Nanobody mutations against a DUF7352 domain-containing protein

The starting design was a 119-residue nanobody that sat with all three CDR loops against a DUF7352 domain-containing protein, possibly a single domain of it. All structures and outcomes here are model predictions, untested in the laboratory. Residues are numbered sequentially along each chain, not by an antibody scheme.

Target: MKTVHKFKLNSDGELNRIALREGYRVIKSDFIVSEKAVFIWVEQPLNVTAGEVTGYFRVVRSGQPIPPAYRHVDTALDEFTPEAYHVYEVPEELAQKELNEDAA

Starting nanobody: QVQLVESGGGLVQAGGSLRLSCAASGYTSRLAIMGWYRQAPGKERELVAGIYRLDDSTYYADSVKGRFTISRDNAKNTVYLQMNSLKPEDTAVYYCAATNLRKWSDMYWGQGTQVTVSS

Structure prediction before any mutation:
Amino acid sequence: MKTVHKFKLNSDGELNRIALREGYRVIKSDFIVSEKAVFIWVEQPLNVTAGEVTGYFRVVRSGQPIPPAYRHVDTALDEFTPEAYHVYEVPEELAQKELNEDAA
Amino acid sequence: QVQLVESGGGLVQAGGSLRLSCAASGYTSRLAIMGWYRQAPGKERELVAGIYRLDDSTYYADSVKGRFTISRDNAKNTVYLQMNSLKPEDTAVYYCAATNLRKWSDMYWGQGTQVTVSS
């Protein structure tokens, strides 16, 4: 059995860390005008004591460089500005390297 | 507090080569992607090449692939752009740029160096 939850992302280029269940799947991103923010909807297992994992995401604007190892998840459009917010999943190995550099 | 200093620009004939350098100083552990942008007169600034510090992966604009090579010297916090087979359309001000590791929307910029390719 599964459920879907939404999560707000920081869209200013920060690394987003979201506590999730193993087996999660991002199914959509969108820009919610009333919140002025990018959200992702994540499908997760309900009935399983699956391990907890951290999902790592970064929101990138058009024209910004993107490492090849990042995986595109979805693009959220604010059609009125207009702006495109490209949501990428960051591999755990790179996310950990980044966090270690930040802590140092 | 990161400073980027470019060098190596100049005038060169078509088919020639130039090597641009960008030395970073200050809190350089705060940098994620370093690279080069260029802006020709009357045009928007465009990303030319970039290198990601954490895995050394590279990016090139289609217009420069096979002609330009980006590299870095870890010991000196310096990024290089080797530009070969230069064309008049490569004429632009070239800017070194870097993203802030914590906030990729924050960019550090160099002063720019002029590259002019004559026919």
């Amino acid at each position: 059995m599964k459920t879907v939850h939404k999560f707000k992302l920081n869209s200013d280029g920060e690394l987003n860390r979201i506590a999730l269940r193993e087996g999660y799947r991002v199914i959509k991103s969108d820009f919610i005008v009333s919140e002025k923010a990018v959200f992702i909807w994540v499908e997760q297992p309900l009935n399983v004591t699956a391990g907890e994992v951290t999902g790592y995401f970064r929101v990138v604007r058009s024209g910004q460089p993107i490492p090849p190892a990042y995986r595109h998840v979805d693009t959220a459009l604010d059609e009125f500005t207009p702006e495109a917010y490209h949501v990428y999943e960051v591999p755990e190995e790179l996310a950990q390297k980044e966090l270690n550099e930040d802590a140092a | 507090q990161v400073q980027l200093v470019e060098s190596g620009g100049g005038l060169v004939q078509a088919g020639g080569s130039l090597r641009l350098s960008c030395a970073a100083s200050g809190y350089t552990s705060r940098l994620a992607i370093m690279g080069w942008y260029r802006q020709a007169p009357g045009k928007e600034r465009e990303l030319v090449a970039g290198i990601y510090r954490l895995d050394d992966s590279t990016y090139y604009a289609d217009s420069v692939k096979g002609r330009f090579t980006i590299s870095r010297d870890n010991a000196k916090n310096t990024v290089y752009l080797q530009m070969n087979s230069l064309k008049p359309e490569d004429t632009a001000v070239y800017y070194c740029a870097a993203t802030n590791l914590r906030k990729w929307s924050d960019m550090y910029w160099g002063q720019g160096t002029q590259v002019t390719v004559s026919s």

The binder's Ile33, Leu47, Tyr52 and Ser57 lay over a target loop bearing Pro65, Pro67 and Pro68. Binder Leu54, Leu101, Arg53 and Arg102 met an acidic target helix running through Leu94, Lys97, Glu98, Glu101 and Asp102. In CDR3, Lys103 paired with target Asp12, and Trp104 lay against target Gly13, Arg58, Pro67 and Tyr70. Each round mutated the binder of the baseline, the best design so far.

Round 1, Y52F/S57L/L101D/R102Y, scored far below the starting design. The model could not place the variant reliably. Asp101 may have been repelled by the target glutamates that leucine had touched, and Tyr102 could not form arginine's salt bridge to target Asp102, but no mutation was isolated.

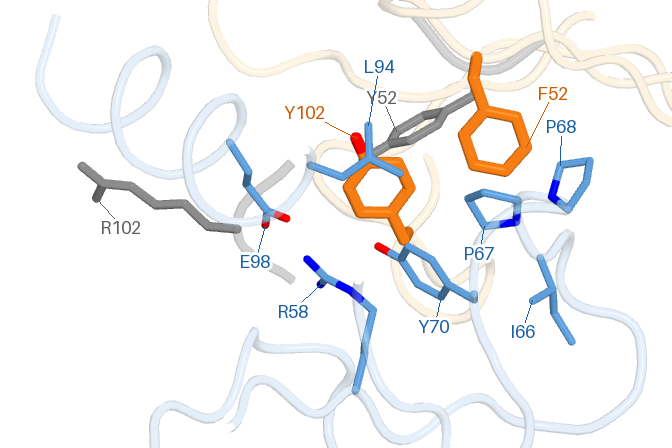
R102Y and Y52F overlaid on the earlier pose near target Arg58, Pro67 and Glu98, with old side chains gray, new ones orange and target residues blue. These views use one predicted model apiece and draw its polar contacts as dashes; some don't hold up in repeat predictions, and the text doesn't count them.

Round 2, S57T in CDR2, scored about level with the baseline. Threonine rested on target Pro68 as serine had, and its extra methyl group brought no evident benefit.

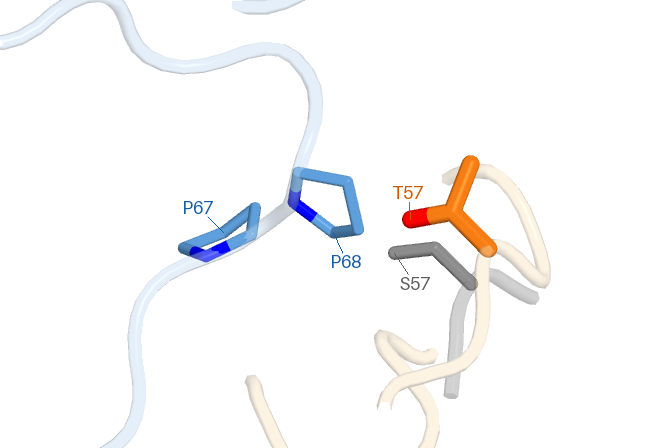
S57T beside target Pro67 and Pro68.

Round 3, W104L, scored above the baseline and replaced it. Leucine kept the backbone hydrogen bond to target Gly13 and the packing against Arg58 and Tyr70, but gave up tryptophan's contacts with Pro67 and Gln64. Elsewhere, binder Tyr52 gained a hydrogen bond to target Glu98, while binder Ile33 and Thr99 reached target Ile66 and Pro65. The smaller side chain may have let CDR3 settle better, although those same gains had appeared with S57T to no effect.

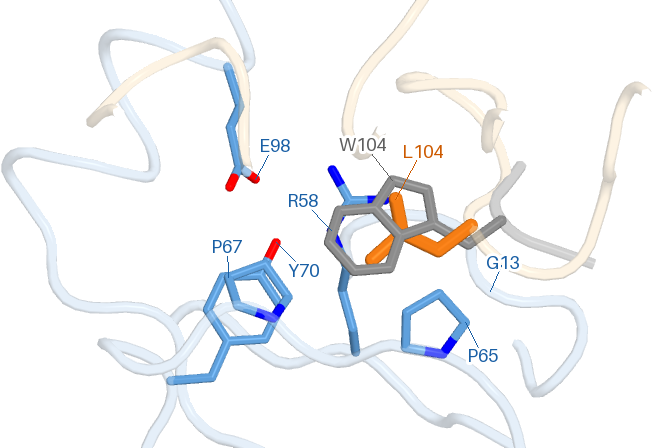
W104L among target Gly13, Arg58, Pro67 and Tyr70.

Round 4 tried Y52W in CDR2, which scored below the new baseline. Tryptophan still touched target Pro67 and Glu98 but lost the contact with Leu94 and the hydrogen bond to Glu98. Tyrosine's shape and hydroxyl seemed better suited to this spot between loop and helix.

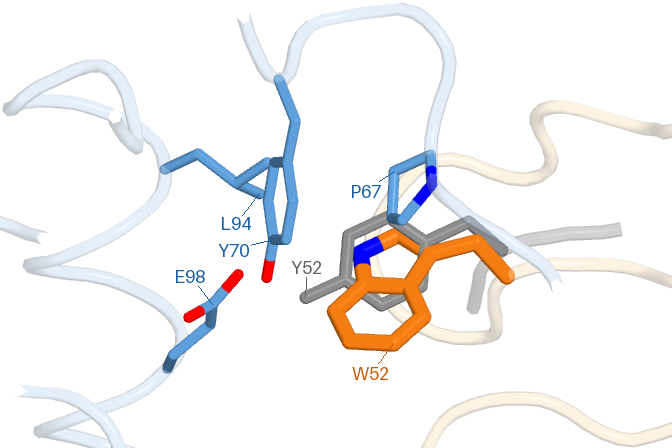
Y52W with target Pro67, Leu94 and Glu98.

In round 5, Y52G scored far below the baseline. No dependable pose emerged. Glycine removed both the ring and the hydroxyl, which suggested that the link they made between target loop and helix was central to the interface.

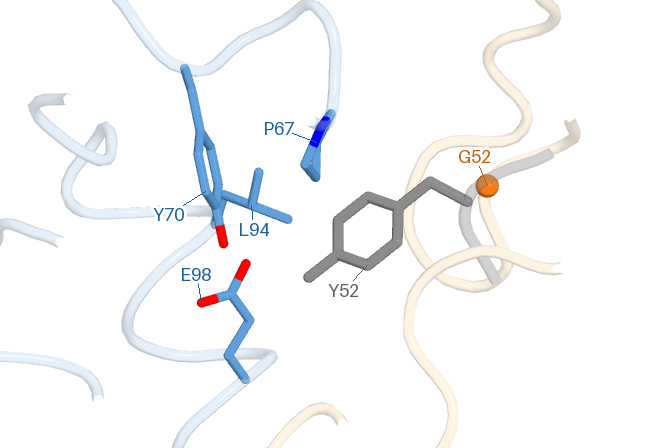
Y52G near target Pro67, Tyr70 and Leu94.

S29T, in round 6, left the score essentially unchanged. Both side chains only grazed target Glu101 from the edge of CDR1.

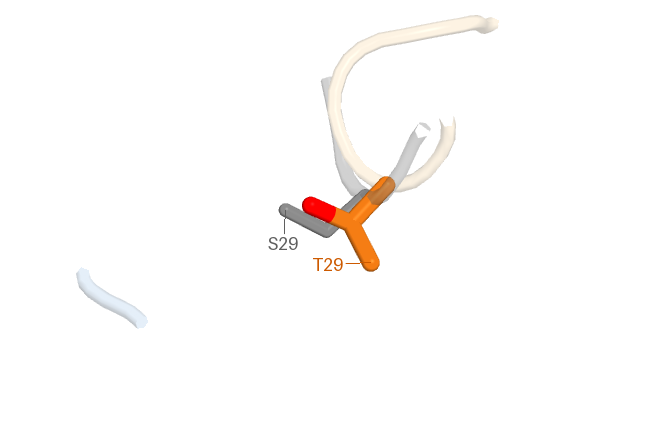
S29T, with no target residue near enough to draw.

Round 7, L101W, scored far below the baseline. Tryptophan kept leucine's backbone hydrogen bond to target Arg58 and its packing against Glu98 and Glu101, and also reached Asp102. The contacts did not explain the drop, though a bulky ring may fit poorly among these carboxylates.

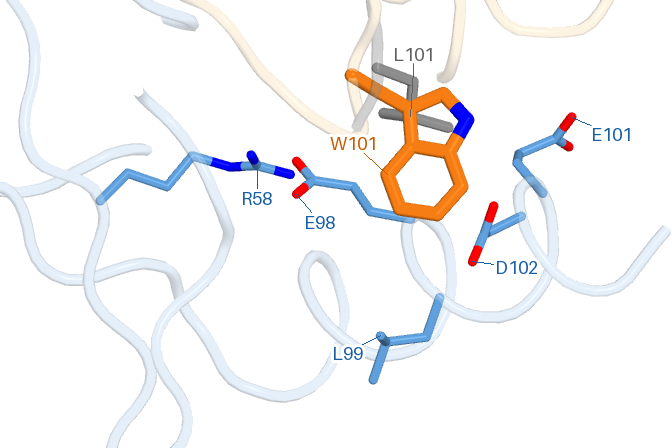
L101W beside target Arg58, Glu98, Glu101 and Asp102.

Round 8 combined L101N/R102Y/L104Q/M107L and scored far below the baseline. Its placement was uncertain. Polar amides had replaced the two CDR3 leucines that lay against the target helix and Tyr70, a plausible cost that could not be separated from the other mutations.

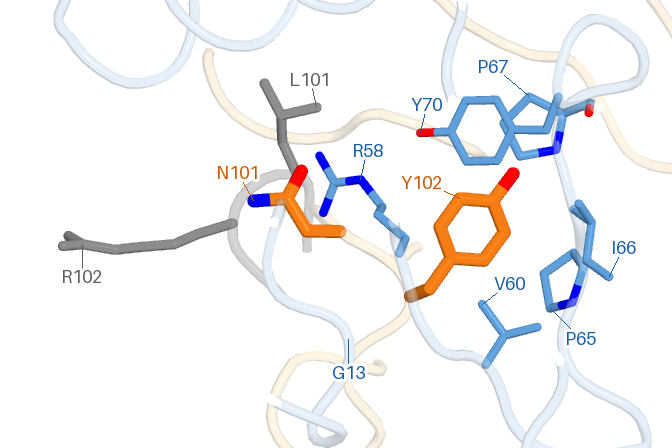
R102Y and L101N overlaid on the earlier pose near target Arg58, Pro67 and Tyr70.

In round 9, L31R/R53L/S57T/K103N came in far below the baseline. Binder Arg31, where leucine had made no lasting contact, formed a salt bridge with target Asp102 but also approached the positively charged Arg58. Thr57 stayed on target Pro68. Leu53 and Asn103 gave up salt bridges to target Glu101 and Asp12, and binder Leu101 left the helix glutamates. The losses may have outweighed the new pairing.

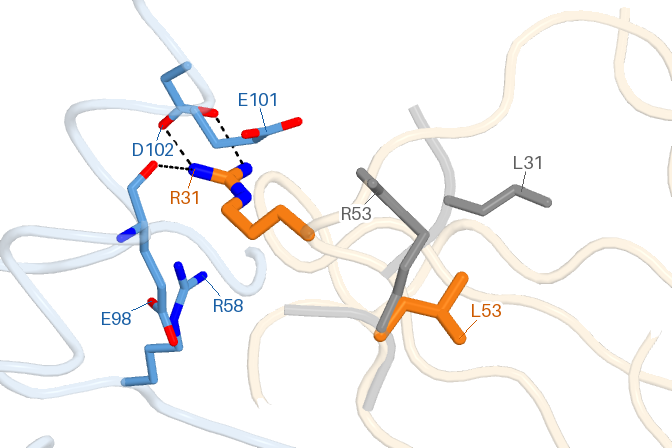
L31R and R53L near target Arg58, Glu98, Glu101 and Asp102, with the old binder overlaid on the new pose.

Round 10, R30G/I33T/L101F/R102L, also scored far below the baseline. The model found no convincing arrangement. The mutations removed binder Arg30's salt bridge to target Asp102, put a polar residue against the proline loop and enlarged position 101, any of which could have mattered.

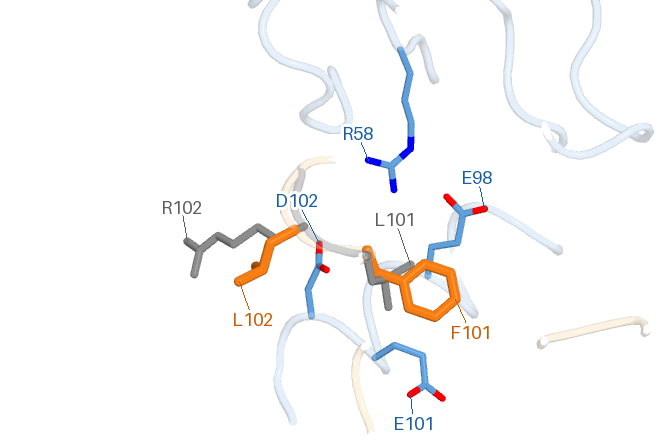
L101F and R102L by target Arg58, Glu98 and Asp102.

Round 11, R30K/L101I/S105G/M107N, scored on a par with the baseline. Lys30 traded arginine's salt bridge for hydrogen bonds to the target backbone at Asp102 and Ala104, and Ile101 kept leucine's contacts. Gly105 lost a hydrogen bond to target Asp12, and Asn107 left target Pro65. The design apparently tolerated a similar-sized aliphatic residue at 101.

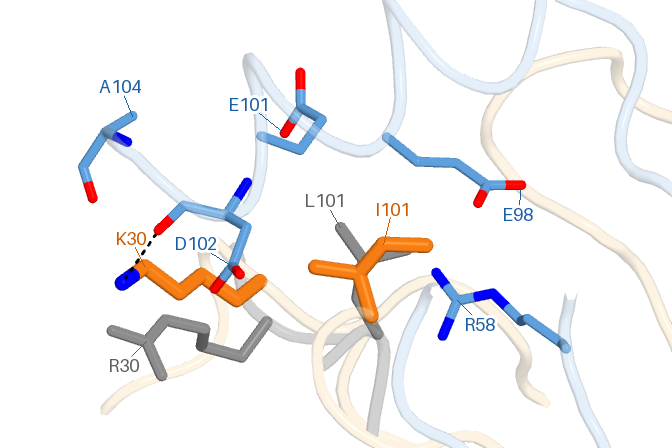
L101I and R30K with target Glu98, Glu101, Asp102 and Ala104.

With I33Y/Y52R/L54F/S57R, round 12 scored far below the baseline. The variant could not be positioned with confidence. Larger or charged side chains had replaced those fitted against the target's prolines and helix, so crowding was one possible cause.

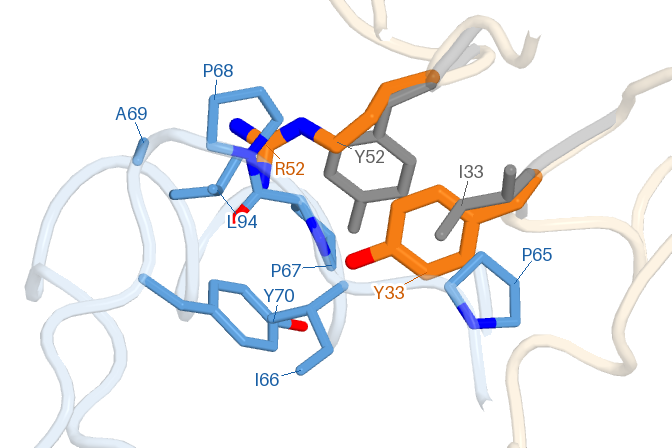
I33Y and Y52R overlaid on the earlier pose at target Pro65, Pro67 and Leu94.

Round 13, S29G/A32E/L104Y/D106K, scored below the baseline. Tyr104 lost leucine's packing against target Arg58 and Tyr70, and its backbone hydrogen bond moved from Gly13 to Asp12. Binder Glu32 brought negative charge near target Glu101, while Gly29 and Lys106 made no lasting contact. Binder Tyr52 also lost its hydrogen bond. Repulsion and a displaced CDR3 may both have contributed.

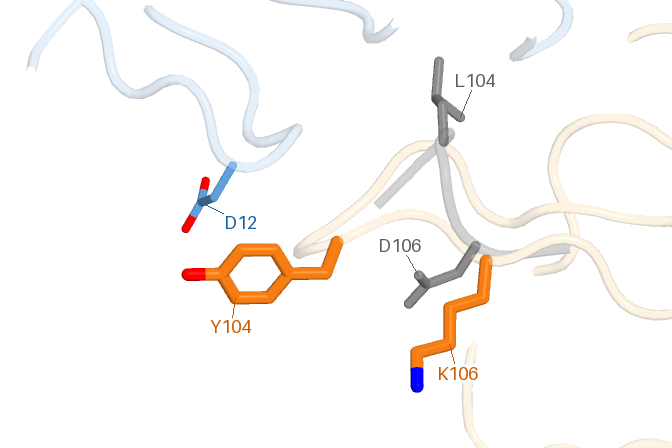
L104Y and D106K with target Asp12, the old binder overlaid on the new pose.

R53G, in round 14, made little difference to the score. It removed the CDR2 salt bridge to target Glu101, which therefore appeared dispensable.

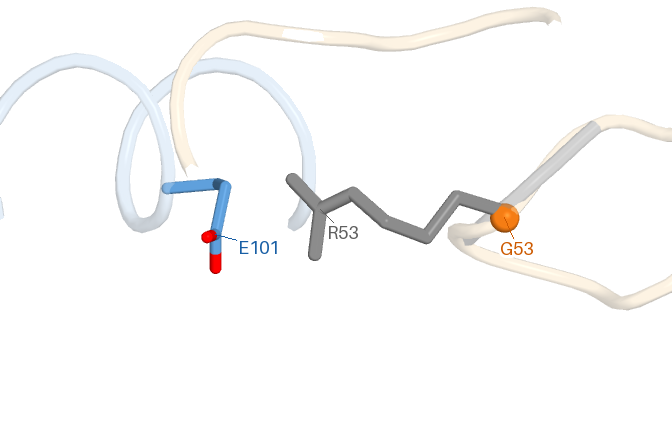
R53G beside target Glu101.

Round 15, L54V, scored about the same as the baseline. Valine stayed against target Lys97 and Glu98 and exchanged Glu101 for Leu94. Either aliphatic side chain seemed able to cover this part of the helix.

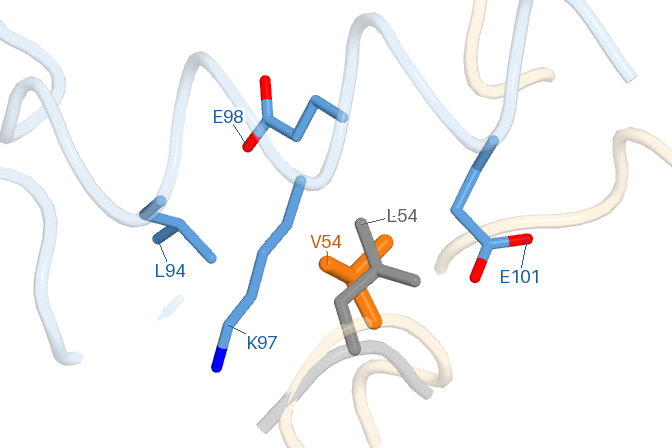
L54V along target Leu94, Lys97, Glu98 and Glu101.

Round 16 introduced L101Y/R102H/L104E/M107V and scored far below the baseline. There was no trustworthy pose to inspect. An aromatic residue at 101 echoed round 7, and a charge at 104 replaced hydrophobic packing, but their separate effects were unknown.

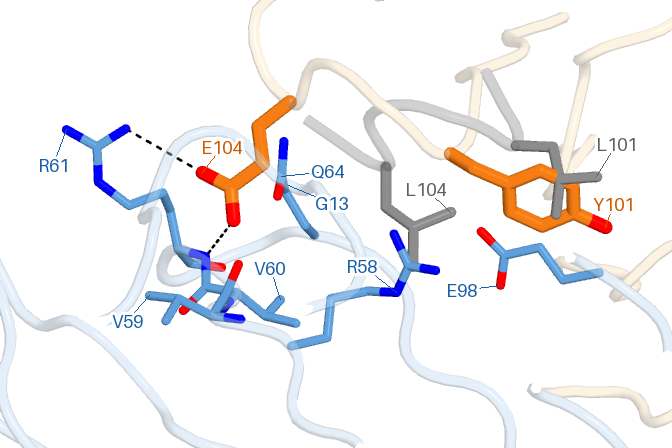
L101Y and L104E near target Gly13, Arg58 and Glu98.

In round 17, Y52L/T58N/L101I/L104I scored far below the baseline. Its pose was again unresolved. Ile101 had been tolerated in round 11 and binder Thr58 only brushed target Pro68, so the loss of Tyr52 or the changed branching at 104 was the likelier cause.

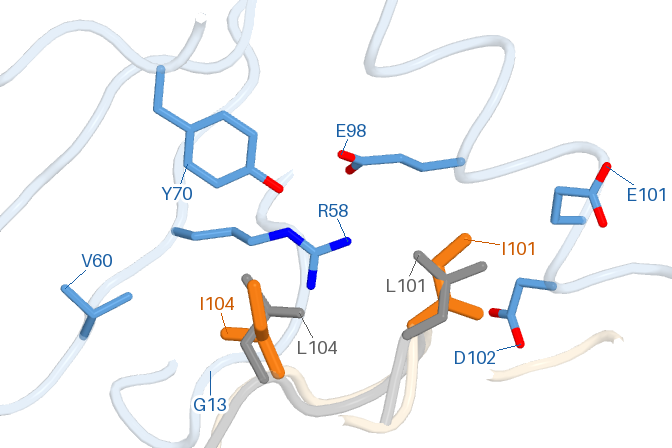
L104I and L101I near target Arg58, Tyr70 and Glu98.

Round 18, R53L/T99A/R102K/D106K, roughly matched the baseline's score. Leu53 dropped the salt bridge to target Glu101, and Ala99 loosened the contact with target Pro65. Lys102 made a backbone hydrogen bond to target Arg58, where arginine had only glancing contacts, and position 106 stayed clear of the target. These changes were either minor or offset one another.

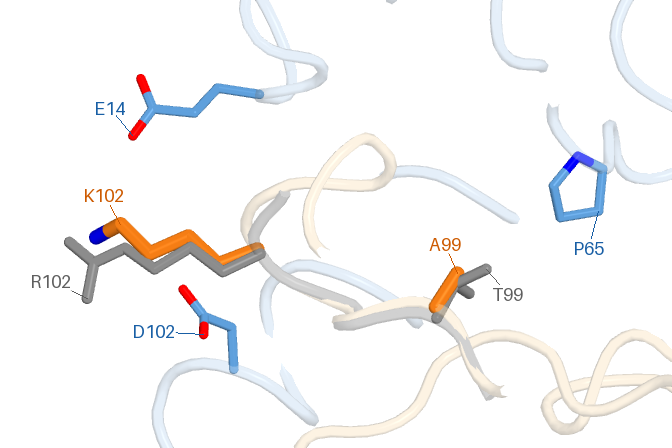
R102K and T99A with target Glu14, Pro65 and Asp102.

Round 19, L31R/R53L/S57T/R102K, scored above the baseline and took its place. The pose shifted. Binder Arg31 formed salt bridges with target Glu98 and Asp102, despite lying near Arg58, and Lys102 hydrogen-bonded to the backbone of target Asp102. Leu53 made no lasting contact, and Thr57 remained on target Pro68. Binder Leu101 moved from the target helix and Arg58 onto Pro67. Round 9 had shared L31R/R53L/S57T, so the difference lay in keeping Lys103, adding Lys102, or both. Positive charge probably suited the acidic helix, but no single mutation could be credited.

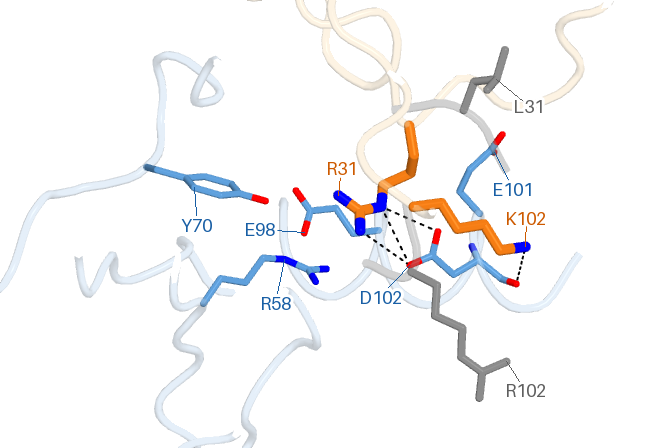
L31R and R102K with target Arg58, Glu98, Glu101 and Asp102.

The best design was that of round 19, carrying L31R/R53L/S57T/R102K/W104L. It scored far above the start, and its predicted interface was moderately confident.

Final nanobody: QVQLVESGGGLVQAGGSLRLSCAASGYTSRRAIMGWYRQAPGKERELVAGIYLLDDTTYYADSVKGRFTISRDNAKNTVYLQMNSLKPEDTAVYYCAATNLKKLSDMYWGQGTQVTVSS

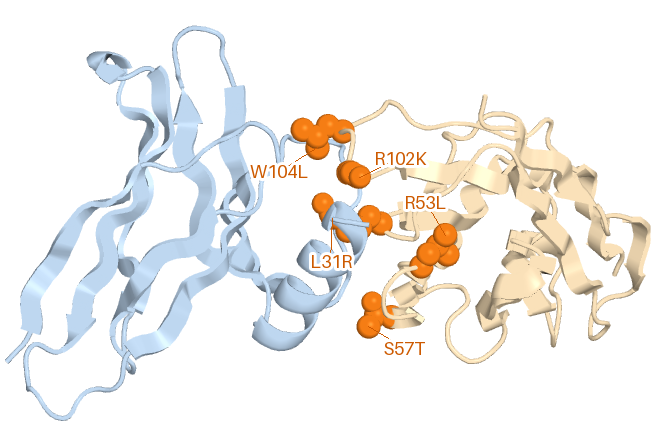
The final complex, with the target pale blue, the binder pale orange and side chains that differ from the start as orange spheres.

The predictions favored a binder that covers the target's proline loop and offers positive charge to its acidic helix. Binder Tyr52 had the clearest role, spanning target Pro67 and Leu94 and hydrogen-bonding to Glu98. Ile33, Thr57 and Thr99 covered the loop, leucine or valine at 54 suited the helix, and medium-sized aliphatic residues suited CDR3: leucine or isoleucine at 101 and leucine at 104. The best design set binder Arg30, Arg31 and Lys102 against target Glu98, Glu101 and Asp102 and retained Lys103, though these were supported only in combination. Positions 29 and 53 were tolerant. The predictions argued against replacing Tyr52, against tryptophan at 101 or 104 and, less firmly, against other aromatics at those two positions or acidic residues facing the helix.